Minibinder mutations against an Asp/Glu/hydantoin racemase

The target is an Asp/Glu/hydantoin racemase from the Rhizobium/Agrobacterium group.

Target sequence: MAQVRKLTFIHTVPALESFFSSLASERLPDWQLSSISDESLLLQTIERGHVGEDVADRLAKHVDDAKNGGSSAIIVTCSTLGEAVDALAAKTVTPLYRIDRGMAEKAVSQASTIGVLATLPTTLDPTTRLLQQTAERLNRRCKFVPRLCSDAFARLRNGDREGHDALVRDAYEALSSDVELVVLAQASMARALHSSPQHRPYLTSPELGMDHIAGLLRLSRMSSD

Starting minibinder sequence: MSFEEFIETEEFEEEMQRFLEKFQRYFEEKYRENNGGGELTEEDREEIEEKLDLLGMIYFNFL

Structure prediction before any mutation:
């Protein structure tokens, strides 16, 4: 009889803990779940404009804590940190996953011209690189059209949530007319698009990421027979 | 429940609000300590508001 395996999430937004725990319970009902949240990782990255060495070191510490706490797998749910996760995964025996890879694989499998929409350059650039690397790995020829909706962040900074959402919708509509599929580099942007549910050719990371990772974890358990 | 549905729930909004209230109290305490326990100045309140606005933006633009 196999031991109960432990999945640990690392979040930058504590409010996401219940949502990801629910997704994991549905997909991996036999796993024990745990969460670590550290909002300073995202705050400092946005202020600085990039993932700094101090942020990467703190992320590494959380990964080490999760490993020492008995985790069989670790998921980092912040796409902004994705490249730092990749760098750590290369050095870590415990499976360590970024949440956005499943979305990237689905995008390059479904389309040849893919728009990437973000309000933050700290997320747009790593997401675009992930898509490019994924297309290369899967031997797919894809054109990526990144779009930064920078005015939307300024509107939100000034408390204009409706203005933010309107700019995101406008950027989405413009981008979607030029591409086969749109990827939202920040899943939270989907709120702006929810009001037009008729035709939603866009991808976000949370559910696709959990589906992908759960699949990988189920396959690794089978290898022990 | 989809992620889109989750971020529109009352439960998520309440957790966001509790987060901001926690940091408002944290910043107010720190500024009062800097004033030797005195009242917050208008400049202190403006600085605290700017920090809370940044934190709110981070929560809205997560993931």
């Amino acid at each position: 009889m196999a031991q109960v395996r432990k999945l640990t999430f690392i979040h930058t937004v504590p409010a996401l803990e219940s949502f990801f725990s629910s997704l994991a319970s549905e997909r991996l009902p036999d796993w024990q779940l745990s969460s670590i949240s550290d909002e300073s990782l995202l705050l400092q990255t946005i202020e600085r404009g990039h993932v700094g060495e101090d942020v990467a070191d703190r992320l590494a510490k959380h990964v080490d804590d999760a490993k020492n706490g008995g985790s069989s797998a670790i998921i980092v749910t912040c796409s902004t940190l994705g490249e730092a996760v990749d760098a750590l995964a290369a050095k870590t025996v415990t499976p360590l996953y970024r949440i956005d890879r499943g979305m990237a694989e689905k995008a390059v499998s479904q389309a040849s011209t893919i728009g990437v929409l973000a309000t933050l350059p700290t997320t747009l650039d790593p997401t675009t690189r992930l898509l490019q690397q994924t297309a290369e790995r899967l031997n797919r020829r894809c054109k990526f059209v990144p779009r930064l909706c920078s005015d939307a962040f300024a509107r939100l900074r000034n408390g204009d949530r409706e203005g933010h959402d309107a700019l995101v919708r406008d950027a989405y509509e413009a981008l979607s007319s030029d591409v086969e599929l749109v990827v939202l580099a920040q899943a939270s942007m989907a709120r702006a698009l929810h009001s037009s549910p008729q035709h939603r050719p866009y991808l976000t990371s949370p559910e696709l990421g959990m589906d992908h990772i759960a699949g990988l974890l189920r396959l690794s358990r089978m290898s022990s027979d | 429940m989809s992620f889109e549905e989750f971020i529109e729930t009352e439960e998520f909004e309440e957790e966001m609000q509790r987060f901001l209230e926690k940091f408002q109290r944290y910043f107010e305490e720190k500024y009062r300590e800097n004033n030797g326990g005195g009242e917050l100045t208008e400049e202190d309140r403006e600085e605290i508001e700017e920090k809370l606005d940044l934190l709110g933006m981070i929560y809205f633009n997560f993931l």

All structures and binding outcomes here come from computation, and none has been measured.

The first mutant, F12Y/E15S, changes two residues in binder helix 2 that both lie against target Ala15. It scores level with the parent sequence, meaning the best design so far, and is not kept. Tyr12 makes no lasting contact and Ser15 only grazes the alanine, while binder Glu11 gains a hydrogen bond to target Ser18. These small losses and gains may cancel.

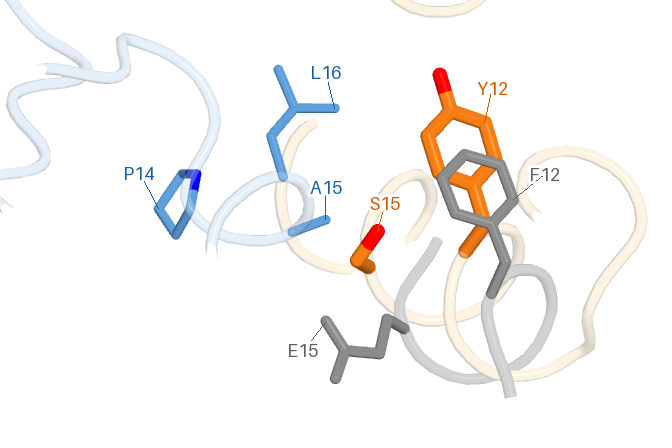
F12Y and E15S near target Pro14, Ala15 and Leu16, with old side chains in gray, new ones in orange and target residues in blue. In every panel, a dashed line is a polar contact in that particular model; the description keeps to bonds found in a majority of the models.

In F6I/E13W, the binder gives up Phe6, which packs against target Phe19, and Glu13, which forms a salt bridge with target Arg161. The predicted effect is negative, and the mutant is dropped. It cannot be placed reliably on the target, so its contacts are unknown. Losing either the aromatic packing or the charge pair could be responsible.

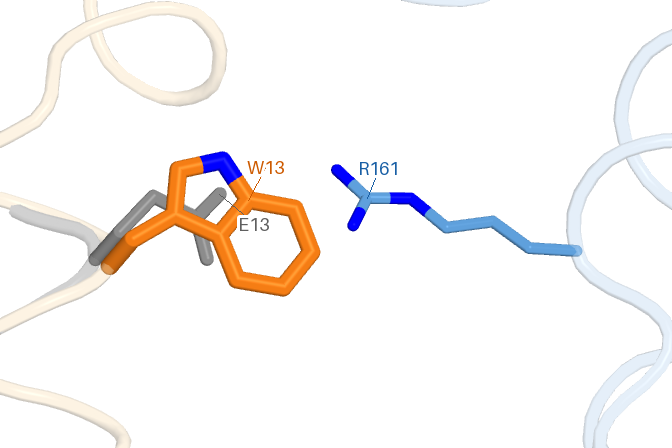
E13W and target Arg161, with the mutant superimposed on the parent's pose.

E4K/F6M/F23V replaces Glu4, which touches target Ala190 and sits near the like-charged Glu207; Phe6, on target Phe19; and Phe23, which brushes target Glu39. Affinity is expected to stay about the same, and the parent sequence stands. Lys4 keeps the Ala190 contact and hydrogen-bonds to the backbone of target Leu193, while Val23 meets target Leu43. Met6 still covers Phe19, suggesting that a flexible hydrophobic side chain can stand in for the ring.

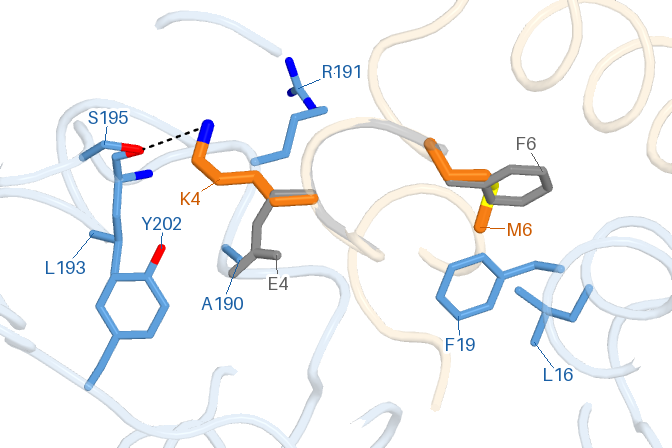
E4K and F6M among target Leu16, Phe19, Ala190, Arg191 and Leu193.

E4A/L63T pairs another change at Glu4 with one at the binder's C-terminal Leu63, which packs against target Phe20, Ala187 and Pro206 and has a backbone hydrogen bond to Ala187. The score hardly moves, and neither mutation is kept. Ala4 rests on target Ala190 and His194, while Thr63 only skims the surrounding pocket. Relief of charge repulsion may offset looser packing, or neither may matter much.

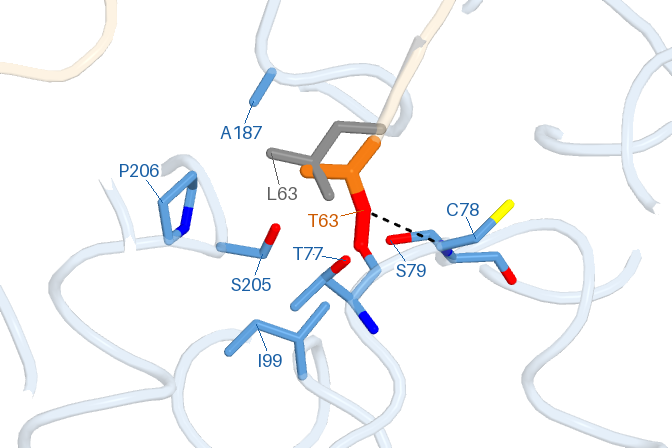
L63T in the pocket lined by target Thr77, Ser79, Ala187 and Pro206.

F3Y/F62A alters a phenylalanine near each end of the binder. Phe3 packs against target Phe19, Ala187 and Pro206, with a backbone hydrogen bond to Glu207, and Phe62 lies on target Val13 and Leu16. This mutant is predicted to strengthen binding and becomes the parent sequence. Tyr3 retains the old contacts and adds Leu16 and Ser188, while Ala62 touches only Val13. Removing one ring may let the other settle against Leu16, though the mutations are not tested separately.

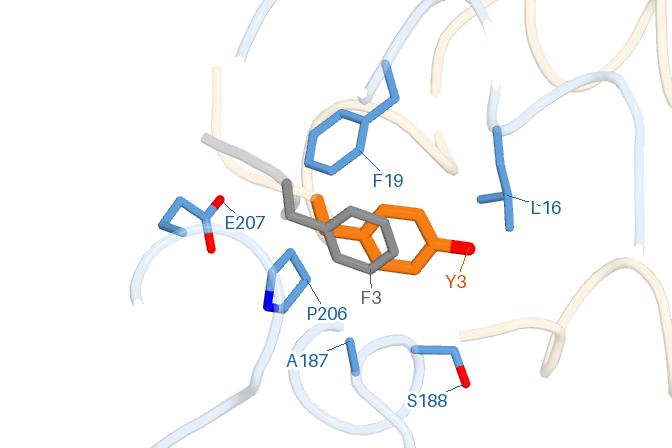
F3Y among target Leu16, Phe19, Ala187, Ser188, Pro206 and Glu207.

In S2T/E15A/K22R, the original Ser2 lightly touches target Phe19 and Glu207, Glu15 grazes target Ala15, and Lys22 forms a salt bridge with target Glu39. The mutant is neither superior nor inferior by the score and is set aside. Thr2 remains peripheral, the new alanine packs on target Ala15, and Arg22 preserves the salt bridge, so the chemistry changes little.

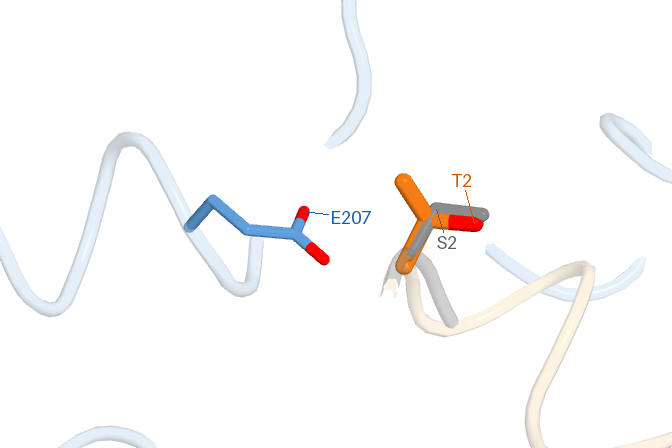
S2T beside target Glu207.

F12M/L55K replaces Phe12, on target Ala15, and Leu55 of binder helix 3, on target Leu43. It is expected to reduce affinity and is discarded. The binder shifts: Met12 makes only light contact, Lys55 packs on target Ile46 and hydrogen-bonds to its backbone, and binder Tyr3 loses target Leu16 and Ser188. Since position 12 lost its contact earlier without apparent cost, the charge introduced beside a hydrophobic patch is the likelier cause.

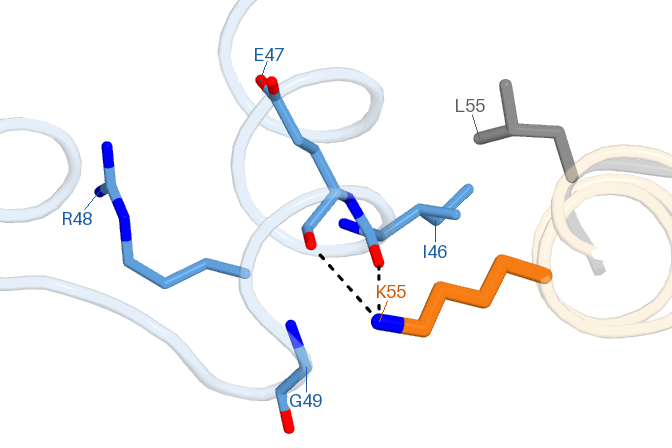
L55K near target Ile46, Glu47, Arg48 and Gly49, with the parent binder superimposed on the mutant's pose.

E8D/E11S/L63V shortens three side chains. Glu8 lies against target Arg191, Glu11 hydrogen-bonds to target Ser18, and Leu63 contacts target Leu16, Phe20, Thr77, Ala187 and Pro206. The mutant scores above the parent sequence and replaces it. Asp8 forms a salt bridge with Arg191, Ser11 has no stable contact, and Val63 keeps most of the pocket contacts. Binder Leu54 also reaches target Ile46. Better charge pairing or an easier fit at the terminus could explain the gain.

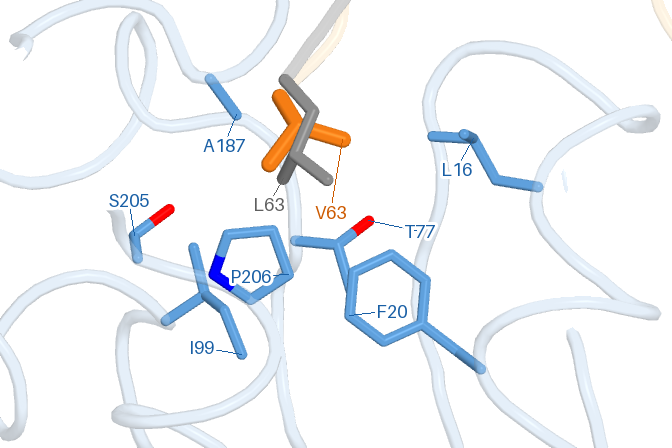
L63V among target Leu16, Phe20, Thr77, Ala187 and Pro206.

L54S/A62L changes that Leu54, on target Ile46, together with Ala62, on target Val13. The predicted effect is strongly negative, so the parent sequence is retained. Ser54 loses hold of the target, and Leu62 gains no partner beyond Val13. Binder Leu55 also comes away from target Leu43, and Tyr3 from target Leu16. Lost hydrophobic packing on helix 3 and renewed crowding at position 62 are both plausible causes.

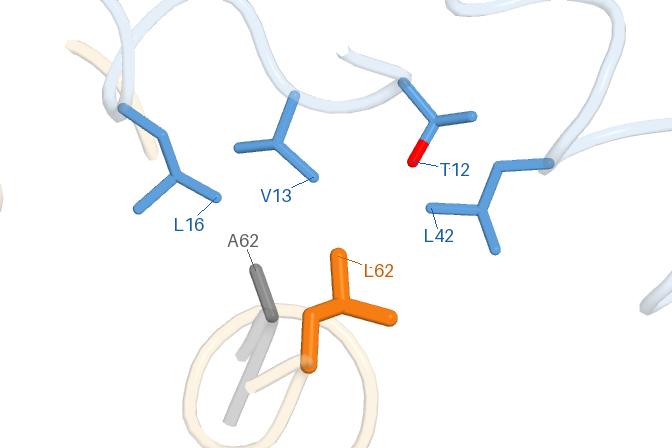
A62L near target Thr12, Val13, Leu16 and Leu42.

I58K is a single mutation of a helix 3 residue that packs against target Leu42 and Ile46. It is expected to enhance affinity and is carried forward. Lys58 keeps the Ile46 contact and adds a hydrogen bond to target Thr122, while binder Lys30 gains a salt bridge with target Glu47. Lysine probably suits this spot because its carbon chain can lie along the hydrophobic surface while its amine reaches a polar partner.

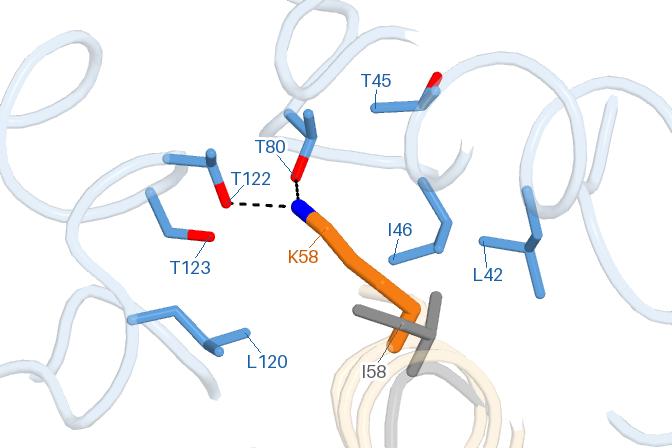
I58K among target Leu42, Ile46, Leu120, Thr122 and Thr123.

E15I changes only Glu15, which rests against target Ala15. The mutant is inferior by the score and is not kept. Ile15 touches the same alanine and binder Ala62 picks up target Val13, so the contacts do not explain the decline. Serine and alanine were tolerated here in earlier combinations, which hints that a bulky, beta-branched residue fits this helical position poorly.

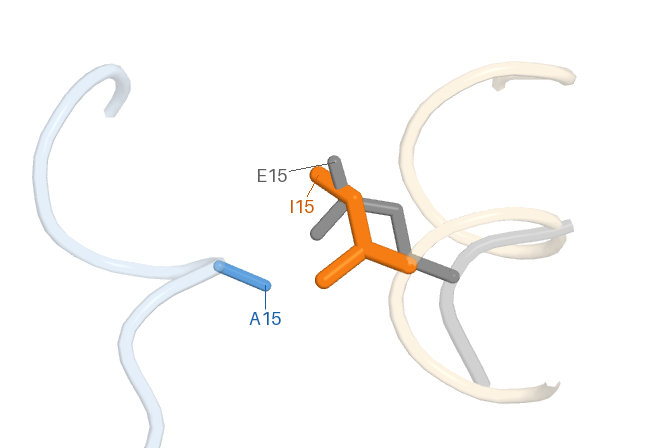
E15I beside target Ala15.

F60R/V63A replaces Phe60, which packs against target Leu156, Ser188 and Arg191, and Val63, which contacts target Leu16, Phe20 and Ala187 and hydrogen-bonds through its backbone to Ser79. Binding is predicted to strengthen, making this the new parent sequence. Arg60 has no consistent partner, and Ala63 sits against Phe20 and Pro206. Elsewhere, binder Phe12 gains target Leu16, Leu54 gains target Leu120, and Lys58 bonds to the backbone of target Thr122. Less hydrophobic bulk near the terminus may let the helices seat more closely.

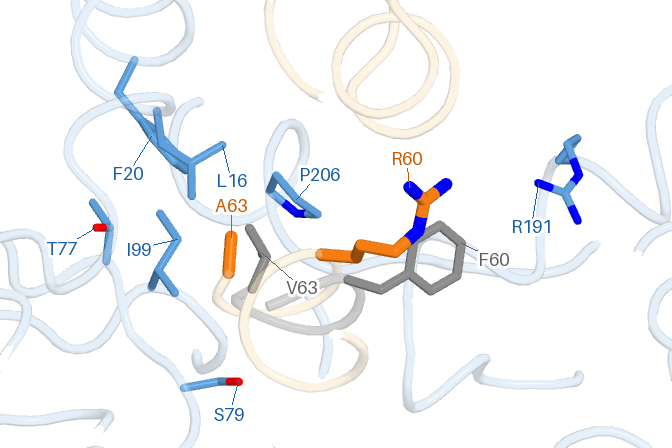
F60R and V63A with target Leu16, Phe20, Ser79, Arg191 and Pro206.

F19L/E47D changes the binder's Phe19, which lies on target Glu39, and the binder's Glu47, which has no regular contact. The predicted effect is neutral, and the parent sequence stays. Leu19 covers the same glutamate and Asp47 remains uninvolved, so the ring at position 19 appears dispensable.

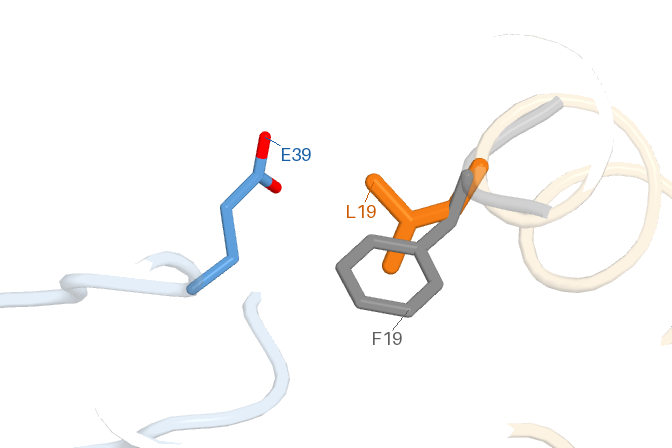
F19L beside target Glu39.

F19L/F27L/M57E combines the same change at binder Phe19 with changes at Phe27, on target Leu43 and Glu47, and Met57, on target Leu120 and Phe153. The mutant is superior by the score, and all three mutations are kept. Leu19 touches Glu39 and Leu43, Leu27 barely reaches Glu47, and Glu57 preserves the methionine's contacts. Binder Phe23 now packs on target Ile46 and Glu47, perhaps using room vacated by Phe27. F19L made no difference in its earlier pairing, so the gain probably depends on one or both of the other mutations.

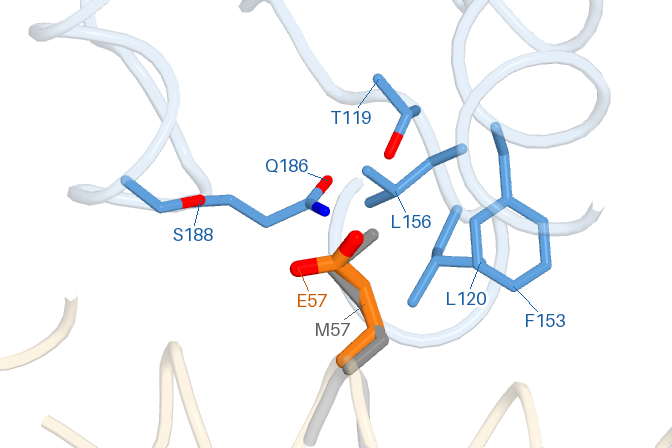
M57E among target Thr119, Leu120, Phe153, Leu156, Gln186 and Ser188.

I7Y/L27N replaces Ile7, which packs against target Ser188, and Leu27, at the edge of target Glu47. It scores far below the parent sequence and is dropped. Both new residues keep the old contacts, but binder Phe12 loses target Leu16, and Tyr26 loses its packing and hydrogen bond with target Glu47. Tyrosine may be too large at position 7, or asparagine may destabilize helix 2.

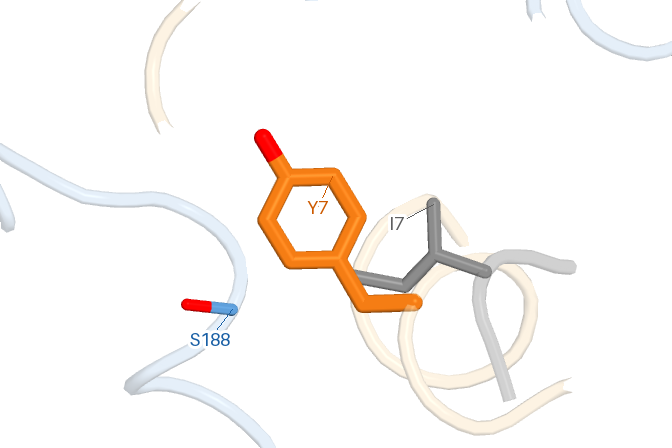
I7Y beside target Ser188.

The best design overall is the F19L/F27L/M57E mutant, which scores far above the start and has a confidently predicted interface. Its full set of mutations is F3Y/E8D/E11S/F19L/F27L/M57E/I58K/F60R/F62A/L63A.

Final sequence: MSYEEFIDTESFEEEMQRLLEKFQRYLEEKYRENNGGGELTEEDREEIEEKLDLLGEKYRNAA

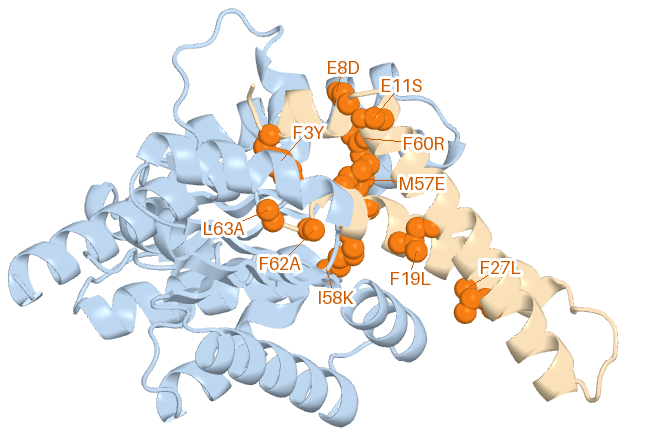
The final complex, with the target in pale blue, the binder in pale orange and side chains that differ from the start as orange spheres.

Against this target, the predictions favor two hydrophobic anchors. Binder Tyr3, Phe6 and Phe12 cover the patch formed by target Val13, Ala15, Leu16 and Phe19, with methionine apparently acceptable at position 6. Binder Leu19, Phe23, Leu54 and Leu55 cover the helix bearing target Leu42, Leu43 and Ile46. Beside them, position 58 favors a long side chain with a polar tip, and lysine there, reaching target Thr122 and Thr123, is the only gain traced to a single mutation.

The models also favor acidic residues at binder positions 8, 13 and 53, facing target Arg191, Arg161 and Arg157. Small residues suit positions 62 and 63, where the binder's backbone hydrogen-bonds to target Ser79 and Ser205. Isoleucine at position 15 is best avoided. So, less certainly because each came with a second mutation, are polar or charged residues at 54 and 55, leucine at 62, tyrosine at 7, asparagine at 27, isoleucine at 6 and tryptophan at 13.